# Design review: a nanobody against ribosomal protein bL9

Target, bacterial large ribosomal subunit protein bL9: MKVILLDDVQKLGRRGEVRDVSDGYARNFLIPKKLALSATAGNLKNLDHIKKQANAKADRIKGDAEALRDRIEALTYEERRQASEEGKLFGSVTSQDLVDFLDKHGVKVERRRVQLDEPIKTLGESAVPIRLHSDVIAQLKISVVRE

Starting nanobody (VHH): EVQLVESGGGLVQPGGSLRLSCAASGFSLEDVNFIHWVRRAPGKGEELVARIDISDGDTYYADSVKGRFTISADISKNTAYLQMNSLRVEDTAVYYCARFIVDPDKGNKDGVFDHWGQGTLVTVSS

In silico complex, binder last:
């Protein structure tokens, strides 16, 4: 029988693909496990409609993330810090500092999305990536200057 | 943990009514894109019956149930409903609630049915 895959199935196909399988495999495994639907004309039409709606929503979610990226990239985290003669800070700038800054400017992001592997410990300019979406990364400009 | 629990099934005569509930736990309905009702008749394939877009309340119905069934959601109770009126023998099926998620962080642009309930049996018989 023909089935529409609801999820990727190893050695059979990817989500959304129609595959011809044995009746037993479909009725006793794929369908009861919610891995597939029978490939009726009604199910094919409905799943195509759901996929189109999901794609439109995904595009809107991505567009909102791109707008948020533009807002973040218009900002600069500017801070005056005490530093050694070599430019090394007596403290650091952390991911939480950046989250707090963004929140002050009306941008709410989770700390885990701020891609700062190590706290910033030196004077100068840099950029910190913030992952807003799987395909959208903002670069937050950082400027740490001598107090 | 994410759970969906259907209830409200039972035996009803043709022309009767039932209201199915889909109680969500472990997540807020506001976090999903769609809630679906899907039915499976004994020995038959599954049919999408109804869908609600949680964000704007937009609904979709299969032609077989349009005008007779109404899907709704109550965010305050974290529960979706299927009101079934003018029931027919061909509506006899196990009814499942399923959530549909678009998760851009995981690259899931097309969306996925990621959780299903256990199902509730509706029998329409004289």

The site centered on a target helix running through Asn43 to Ile61. Binder Phe100 and Val102, in CDR3, covered its nonpolar stripe of Ile50, Ala54 and Ala58, while CDR1 and CDR2 met the adjacent polar His49, Gln53 and Lys57. CDR3 also reached target Leu6 and Arg15 and a patch around target Arg113 and His133. The framework rested against target Ile31, Lys34 and Leu37.

Residues are numbered sequentially along each chain, with no antibody numbering scheme. Every structure and binding outcome described here was computed rather than measured. Each mutant was compared with its parent, the best design up to that point.

## 1. Asp110Tyr

The Asp110Tyr mutant was predicted to bind about as well as the starting design, which remained the parent. The CDR3 aspartate had rested against target Lys51, and tyrosine did the same. That contact apparently did not depend on a negative charge, and the ring found no additional partner.

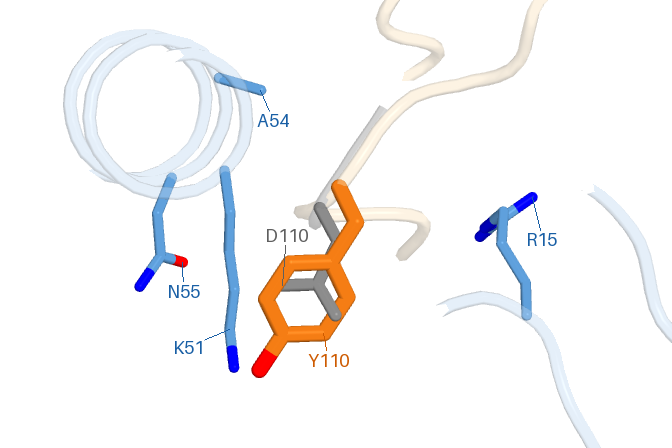
Asp110Tyr is shown with the old side chain in gray, the new one in orange, and target Arg15, Lys51, Ala54 and Asn55 in blue. Each close-up shows one of several predicted models, with close polar atoms joined by dashes; the text counts only contacts that most of the models share.

## 2. Val112Tyr

In this binder, Val112Tyr reduced predicted binding and was dropped. The CDR3 valine had only grazed target Leu6 and Arg15. The mutant could not be placed reliably on the target, so crowding by the larger ring is only a possible explanation.

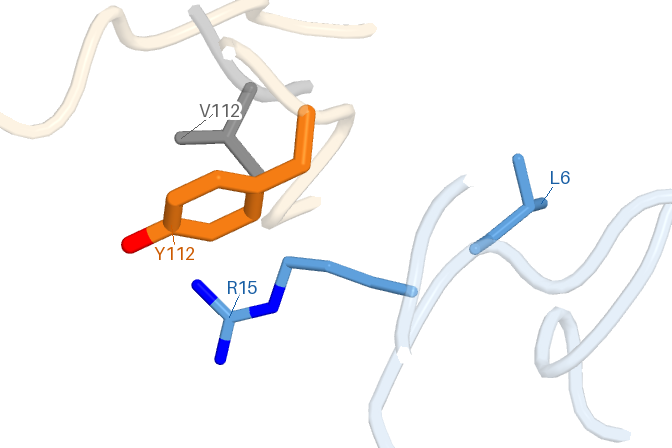
Val112Tyr is shown beside target Leu6 and Arg15.

## 3. Arg51Lys

Arg51Lys rendered the nanobody a weaker binder in the prediction, so arginine stayed. From CDR2, it had hydrogen-bonded to target His49 and Gln53 and lain against Ile50. The mutant's binding geometry was uncertain. Lysine retains the charge, which suggests that arginine's reach and its flat head, with several hydrogen-bond donors, were what mattered.

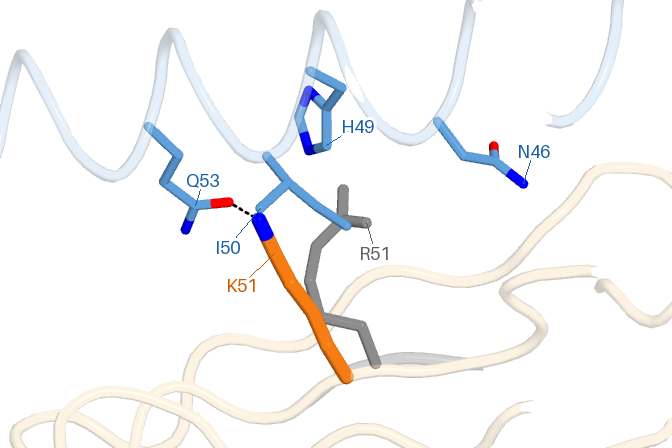
Arg51Lys is shown with target Asn46, His49, Ile50 and Gln53.

## 4. Gly111Asp

Modelling indicated that Gly111Asp weakened the interface, and it was set aside. The CDR3 glycine had made only glancing contact with target Arg15 and Ala54. An acid might seem suited to a nearby arginine, but no dependable complex emerged to show such a pairing. The loop may need glycine's small size or backbone freedom here.

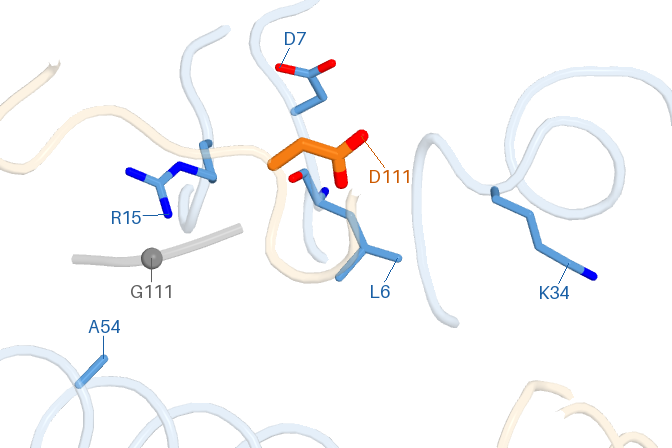
Gly111Asp is laid onto the parent's pose, with target Leu6, Asp7, Arg15, Lys34 and Ala54.

## 5. Asp105Phe

Carrying Asp105Phe, the binder formed a stronger predicted interaction than its parent, and this mutant became the new parent. The CDR3 aspartate had formed a salt bridge with target Arg113. Phenylalanine instead nestled against target Arg113, Arg131, Leu132 and His133, with a backbone hydrogen bond to Arg131.

Although this patch is basic, arginine and histidine also offer flat surfaces to a ring, and leucine adds nonpolar contact. That broader packing probably outweighed the lost charge pair.

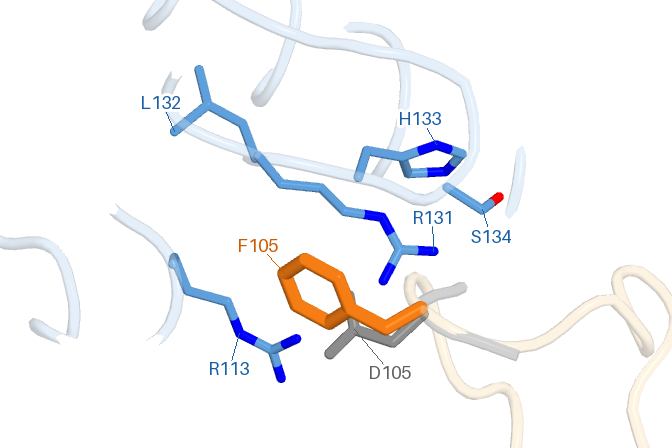
Asp105Phe is shown with target Arg113, Arg131, Leu132, His133 and Ser134.

## 6. Asp110Glu

The computed binding outlook for Asp110Glu was neutral, and aspartate was retained. In the new parent, this CDR3 residue only brushed target Arg15, Lys51, Ala54 and Asn55. The longer glutamate formed salt bridges with Arg15 and Lys51 and leaned on the lysine. Such pairs may barely repay the cost of shedding water and ordering flexible side chains.

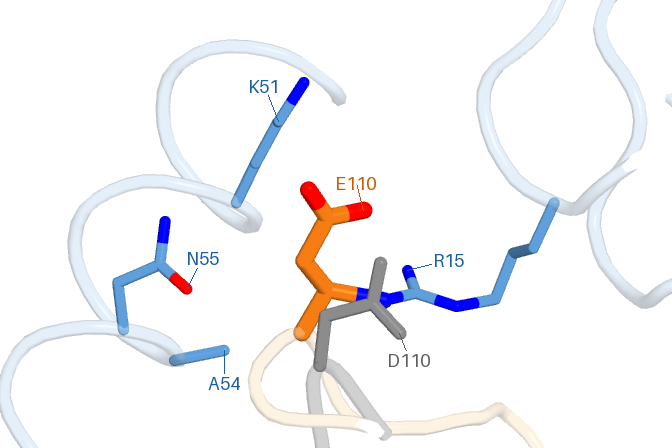
Asp110Glu is shown among target Arg15, Lys51, Ala54 and Asn55.

## 7. Phe34Thr

For the Phe34Thr mutant, modelled binding was about unchanged, and the parent stood. The CDR1 phenylalanine had lain against target Gln53 and Lys57, whereas threonine kept no consistent contact. Elsewhere, binder Asp110 gained a hydrogen bond to target Asn55 and binder Phe113 met target Ile50, while binder Gly111 lost its backbone hydrogen bond to target Arg15. Either the phenyl ring contributed little or these shifts compensated for its removal.

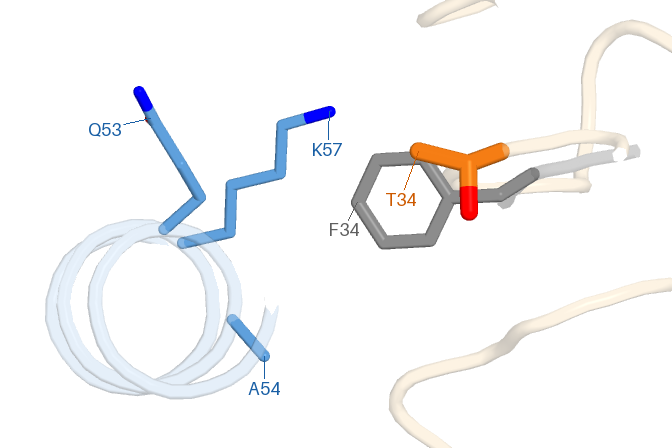
Phe34Thr is shown with target Gln53, Ala54 and Lys57.

## 8. Gly111Leu

Gly111Leu lowered this binder's predicted affinity and was not kept. The glycine backbone had hydrogen-bonded to target Arg15, which leucine merely skimmed. A new hydrogen bond from framework Glu46 to target Ser38 did not make up the difference. With both an acidic and a nonpolar replacement disfavored, this part of CDR3 seemed to accommodate side chains poorly.

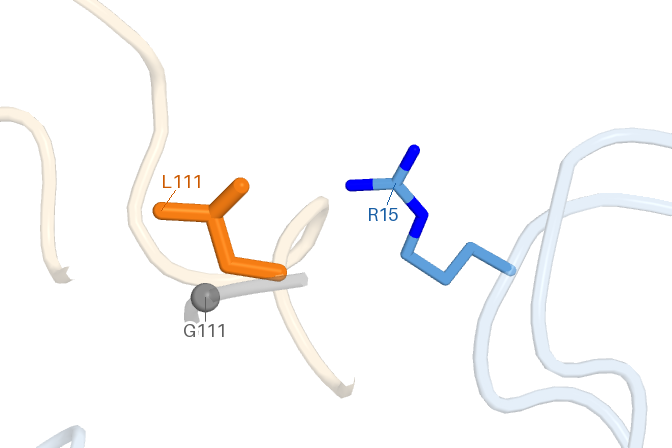
Gly111Leu is shown beside target Arg15.

## 9. Phe100Ala

Phe100Ala made the nanobody a far weaker binder in the prediction and was rejected. The CDR3 ring had covered target Ile50 and Ala54 in the middle of the helix. No reliable bound arrangement was found for the mutant, but a methyl group would presumably leave much of that nonpolar surface uncovered.

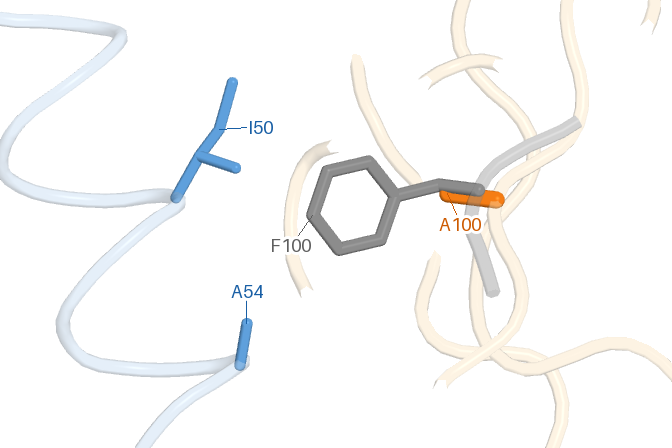
Phe100Ala is shown with target Ile50 and Ala54.

## 10. Phe113Thr

According to the model, Phe113Thr greatly weakened the interface, so phenylalanine stayed. This residue, near the end of CDR3, had sat against target Leu6, and the mutant's placement was unresolved. A small polar side chain probably could not replace that hydrophobic contact, and the ring may also have supported the loop itself.

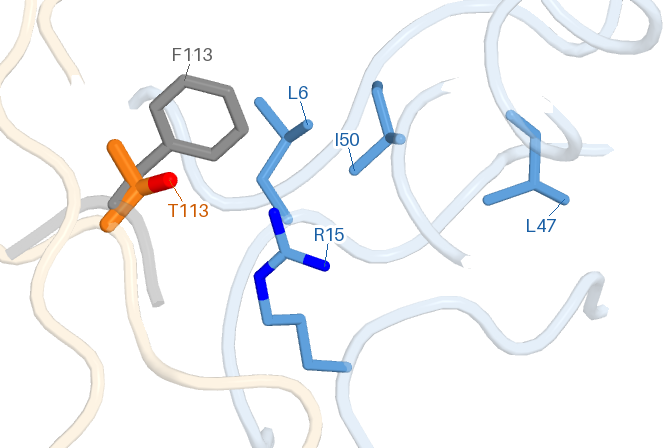
Phe113Thr is shown with target Leu6, Arg15, Leu47 and Ile50.

## 11. Phe34Trp

With Phe34Trp, the binder was expected to hold the target more strongly than its parent, and the mutation was carried forward alongside Asp105Phe. Tryptophan preserved the CDR1 contacts with target Gln53 and Lys57 and added Ala54. Binder Asp110 also gained a hydrogen bond to target Asn55. The larger indole seemingly reached nonpolar helix surface that phenylalanine and threonine had left underused.

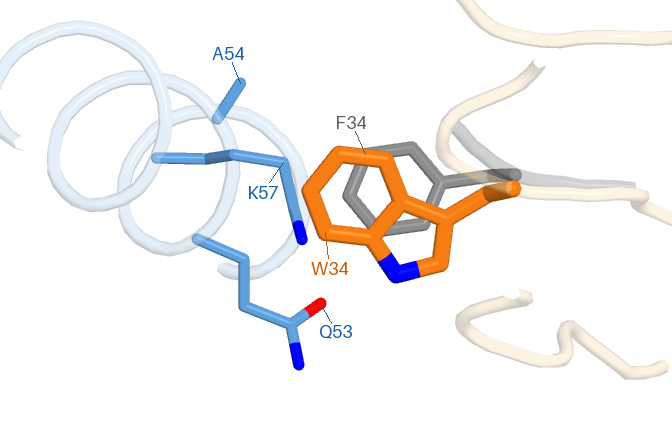
Phe34Trp is shown with target Gln53, Ala54 and Lys57.

## 12. Trp34Gln

The predicted binding outlook for Trp34Gln was strongly negative, and tryptophan remained. Packing against target Gln53, Ala54 and Lys57 gave way to faint contact with Ile50 and Gln53, although framework Glu46 gained a salt bridge with target Lys34. A flexible amide probably could not stand in for the broad indole. Since threonine had matched phenylalanine, loss of a ring alone may not explain the size of the drop.

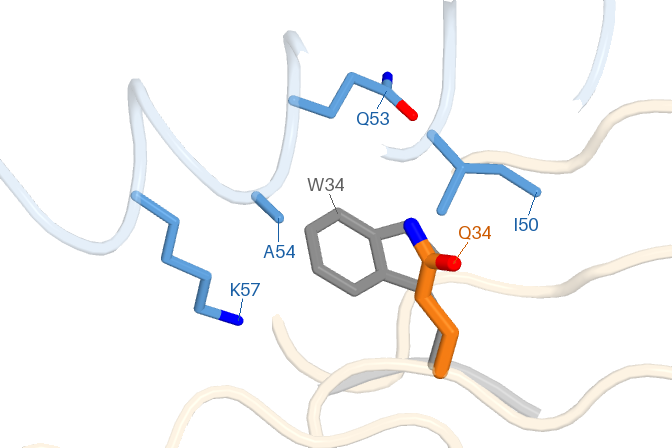
Trp34Gln is shown with target Ile50, Gln53, Ala54 and Lys57.

## 13. Phe105Tyr

The Phe105Tyr mutant was computed to bind much like its parent, which was retained. Tyrosine kept the packing against target Arg113, Arg131, Leu132 and His133 and added hydrogen bonds to the backbone of Arg131 and Leu132. Meanwhile, binder Pro104 lost a backbone hydrogen bond to target Ser134. The polar changes may have cancelled, with the shared aromatic ring doing most of the work.

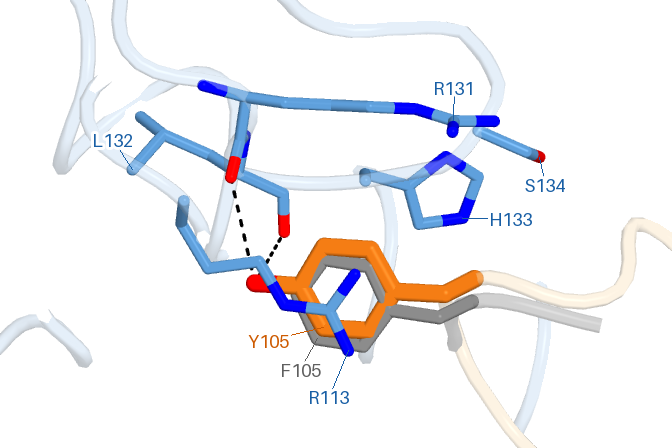
Phe105Tyr is shown with target Arg113 and Arg131 through Ser134.

## 14. Val102Phe

In this binder, Val102Phe sharply reduced predicted binding and was discarded. The CDR3 valine had fitted against target Ala54, Ala58 and Ile61, of which phenylalanine kept only Ile61. Binder Lys109 and Asp110 lost their hydrogen bonds with target Asn55, and Lys109 also left target Ala58.

New backbone hydrogen bonds linked binder Leu48 to target Asn43 and binder Phe105 to target Arg131, and binder Asp63 gained a salt bridge with target Lys45. Such scattered changes suggest that the ring was too bulky, lifting part of CDR3 from the helix and shifting the nanobody.

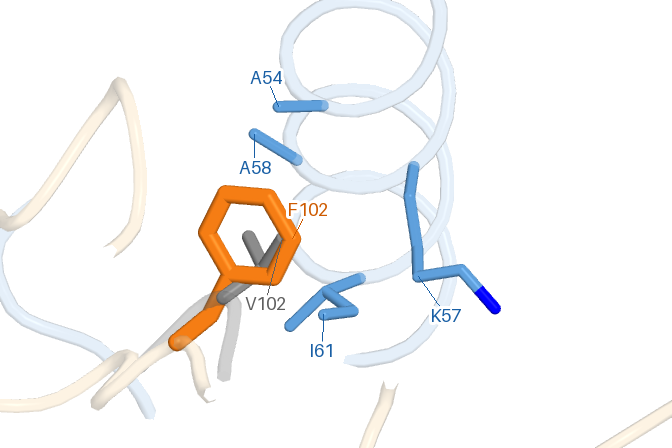
Val102Phe is shown with target Ala54, Lys57, Ala58 and Ile61.

## 15. Phe113Gln

Phe113Gln left the nanobody with far weaker modelled binding and was not adopted. It removed the CDR3 ring that met target Leu6, and the mutant's own contacts could not be assigned with confidence. Together with the threonine result, this pointed to a need for a large hydrophobic side chain.

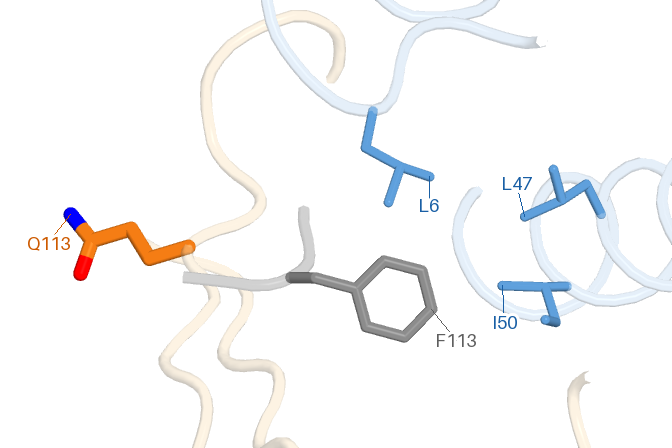
Phe113Gln is laid onto the parent's pose, with target Leu6, Leu47 and Ile50.

## 16. Phe105Ser

The model had Phe105Ser weakening the interface, so the parent was kept. Serine gave up the ring's contacts with target Arg113, Arg131, Leu132 and His133 and scarcely reached Ser134. Binder Pro104 gained contact with target Ala58 but lost its backbone pairing with target Ser134, and binder Val102 parted from target Ile61. The ring thus appeared both to cover its own patch and to position its neighbors.

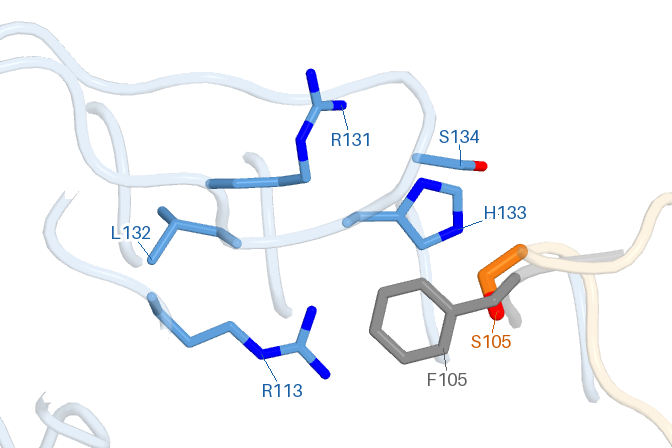
Phe105Ser is shown with target Arg113 and Arg131 through Ser134.

## 17. Pro104Ile

Carrying Pro104Ile, the binder formed a weaker predicted interaction than its parent, and proline stayed. Isoleucine preserved the CDR3 contacts with target Ile61 and His133 and the backbone-to-backbone bond with Ser134, but lost another hydrogen bond to that serine. Binder Val102 lost contact with target Ile61, while binder Phe105 gained a backbone hydrogen bond to target Arg131. These mixed changes explain the result only partly; proline's rigidity may have helped shape the loop.

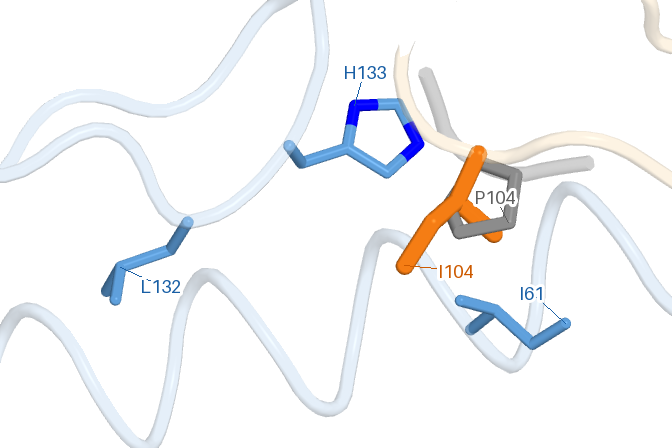
Pro104Ile is shown with target Ile61, Leu132 and His133.

## 18. Lys109Ile

The modelled binding outlook for Lys109Ile was negative, and lysine was retained. This CDR3 residue had formed a salt bridge with target Asp59, lain across Ala58 and hydrogen-bonded backbone to backbone with Asn55. Isoleucine only grazed target Ala54, Asn55 and Ala58. Binder Asp110 also lost its hydrogen bond to target Asn55, though framework Glu46 gained a salt bridge with target Lys34. Lysine's long chain and terminal charge probably tethered the loop in a way that a shorter, branched, neutral residue could not.

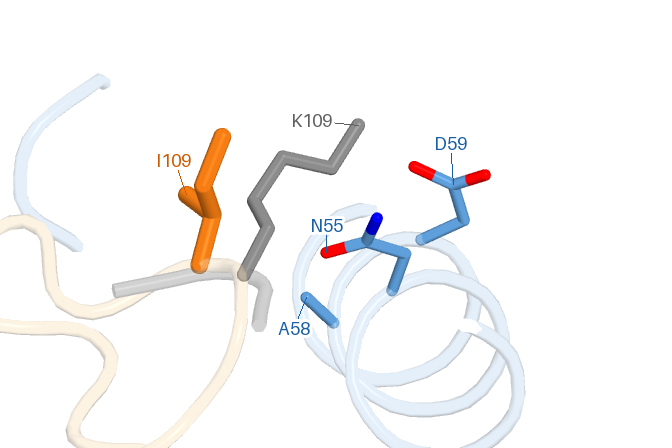
Lys109Ile is shown with target Asn55, Ala58 and Asp59.

## The resulting design

The best design overall was Phe34Trp/Asp105Phe: EVQLVESGGGLVQPGGSLRLSCAASGFSLEDVNWIHWVRRAPGKGEELVARIDISDGDTYYADSVKGRFTISADISKNTAYLQMNSLRVEDTAVYYCARFIVDPFKGNKDGVFDHWGQGTLVTVSS

Its predicted binding was far better than that of the starting design, and its interface was modelled with moderate confidence.

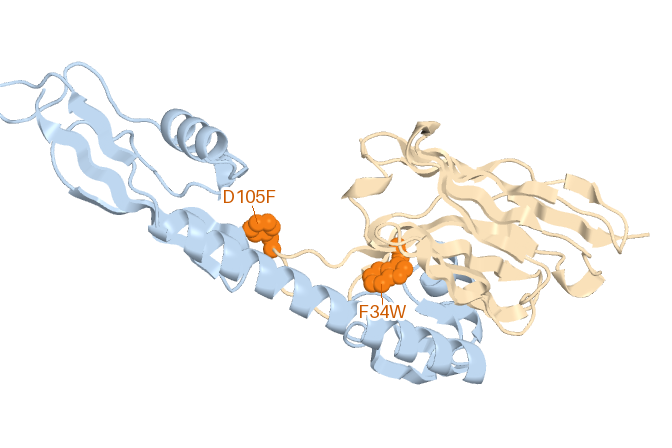
The whole final complex is shown with the target in pale blue, the binder in pale orange, and the Phe34Trp/Asp105Phe side chains as orange spheres.

## What this target wants from a binder

The predictions favored hydrophobic side chains sized to their sites. Along the target helix, these were binder Phe100 over Ile50 and Ala54, binder Trp34 across Gln53, Ala54 and Lys57, and the compact binder Val102 against Ala54, Ala58 and Ile61. Beyond the helix, they favored binder Phe113 against target Leu6, and phenylalanine or tyrosine at binder position 105 on the patch of target Arg113 and Arg131 through His133.

The preferred polar anchors were binder Arg51, bonding to target His49 and Gln53, and binder Lys109, pairing with target Asp59. Binder Pro104 and Gly111 were also preferred, probably for loop shape. Binder position 110 accepted aspartate, glutamate or tyrosine, and extra salt bridges there brought no predicted gain.

The predictions argued against shrinking binder position 100, adding bulk at 102, giving 111 a side chain, or placing glutamine at 34, lysine at 51, isoleucine at 104 or 109, or tyrosine at 112. They also disfavored smaller polar residues in place of the rings at 105 and 113, even where an acid at 105 could form a salt bridge.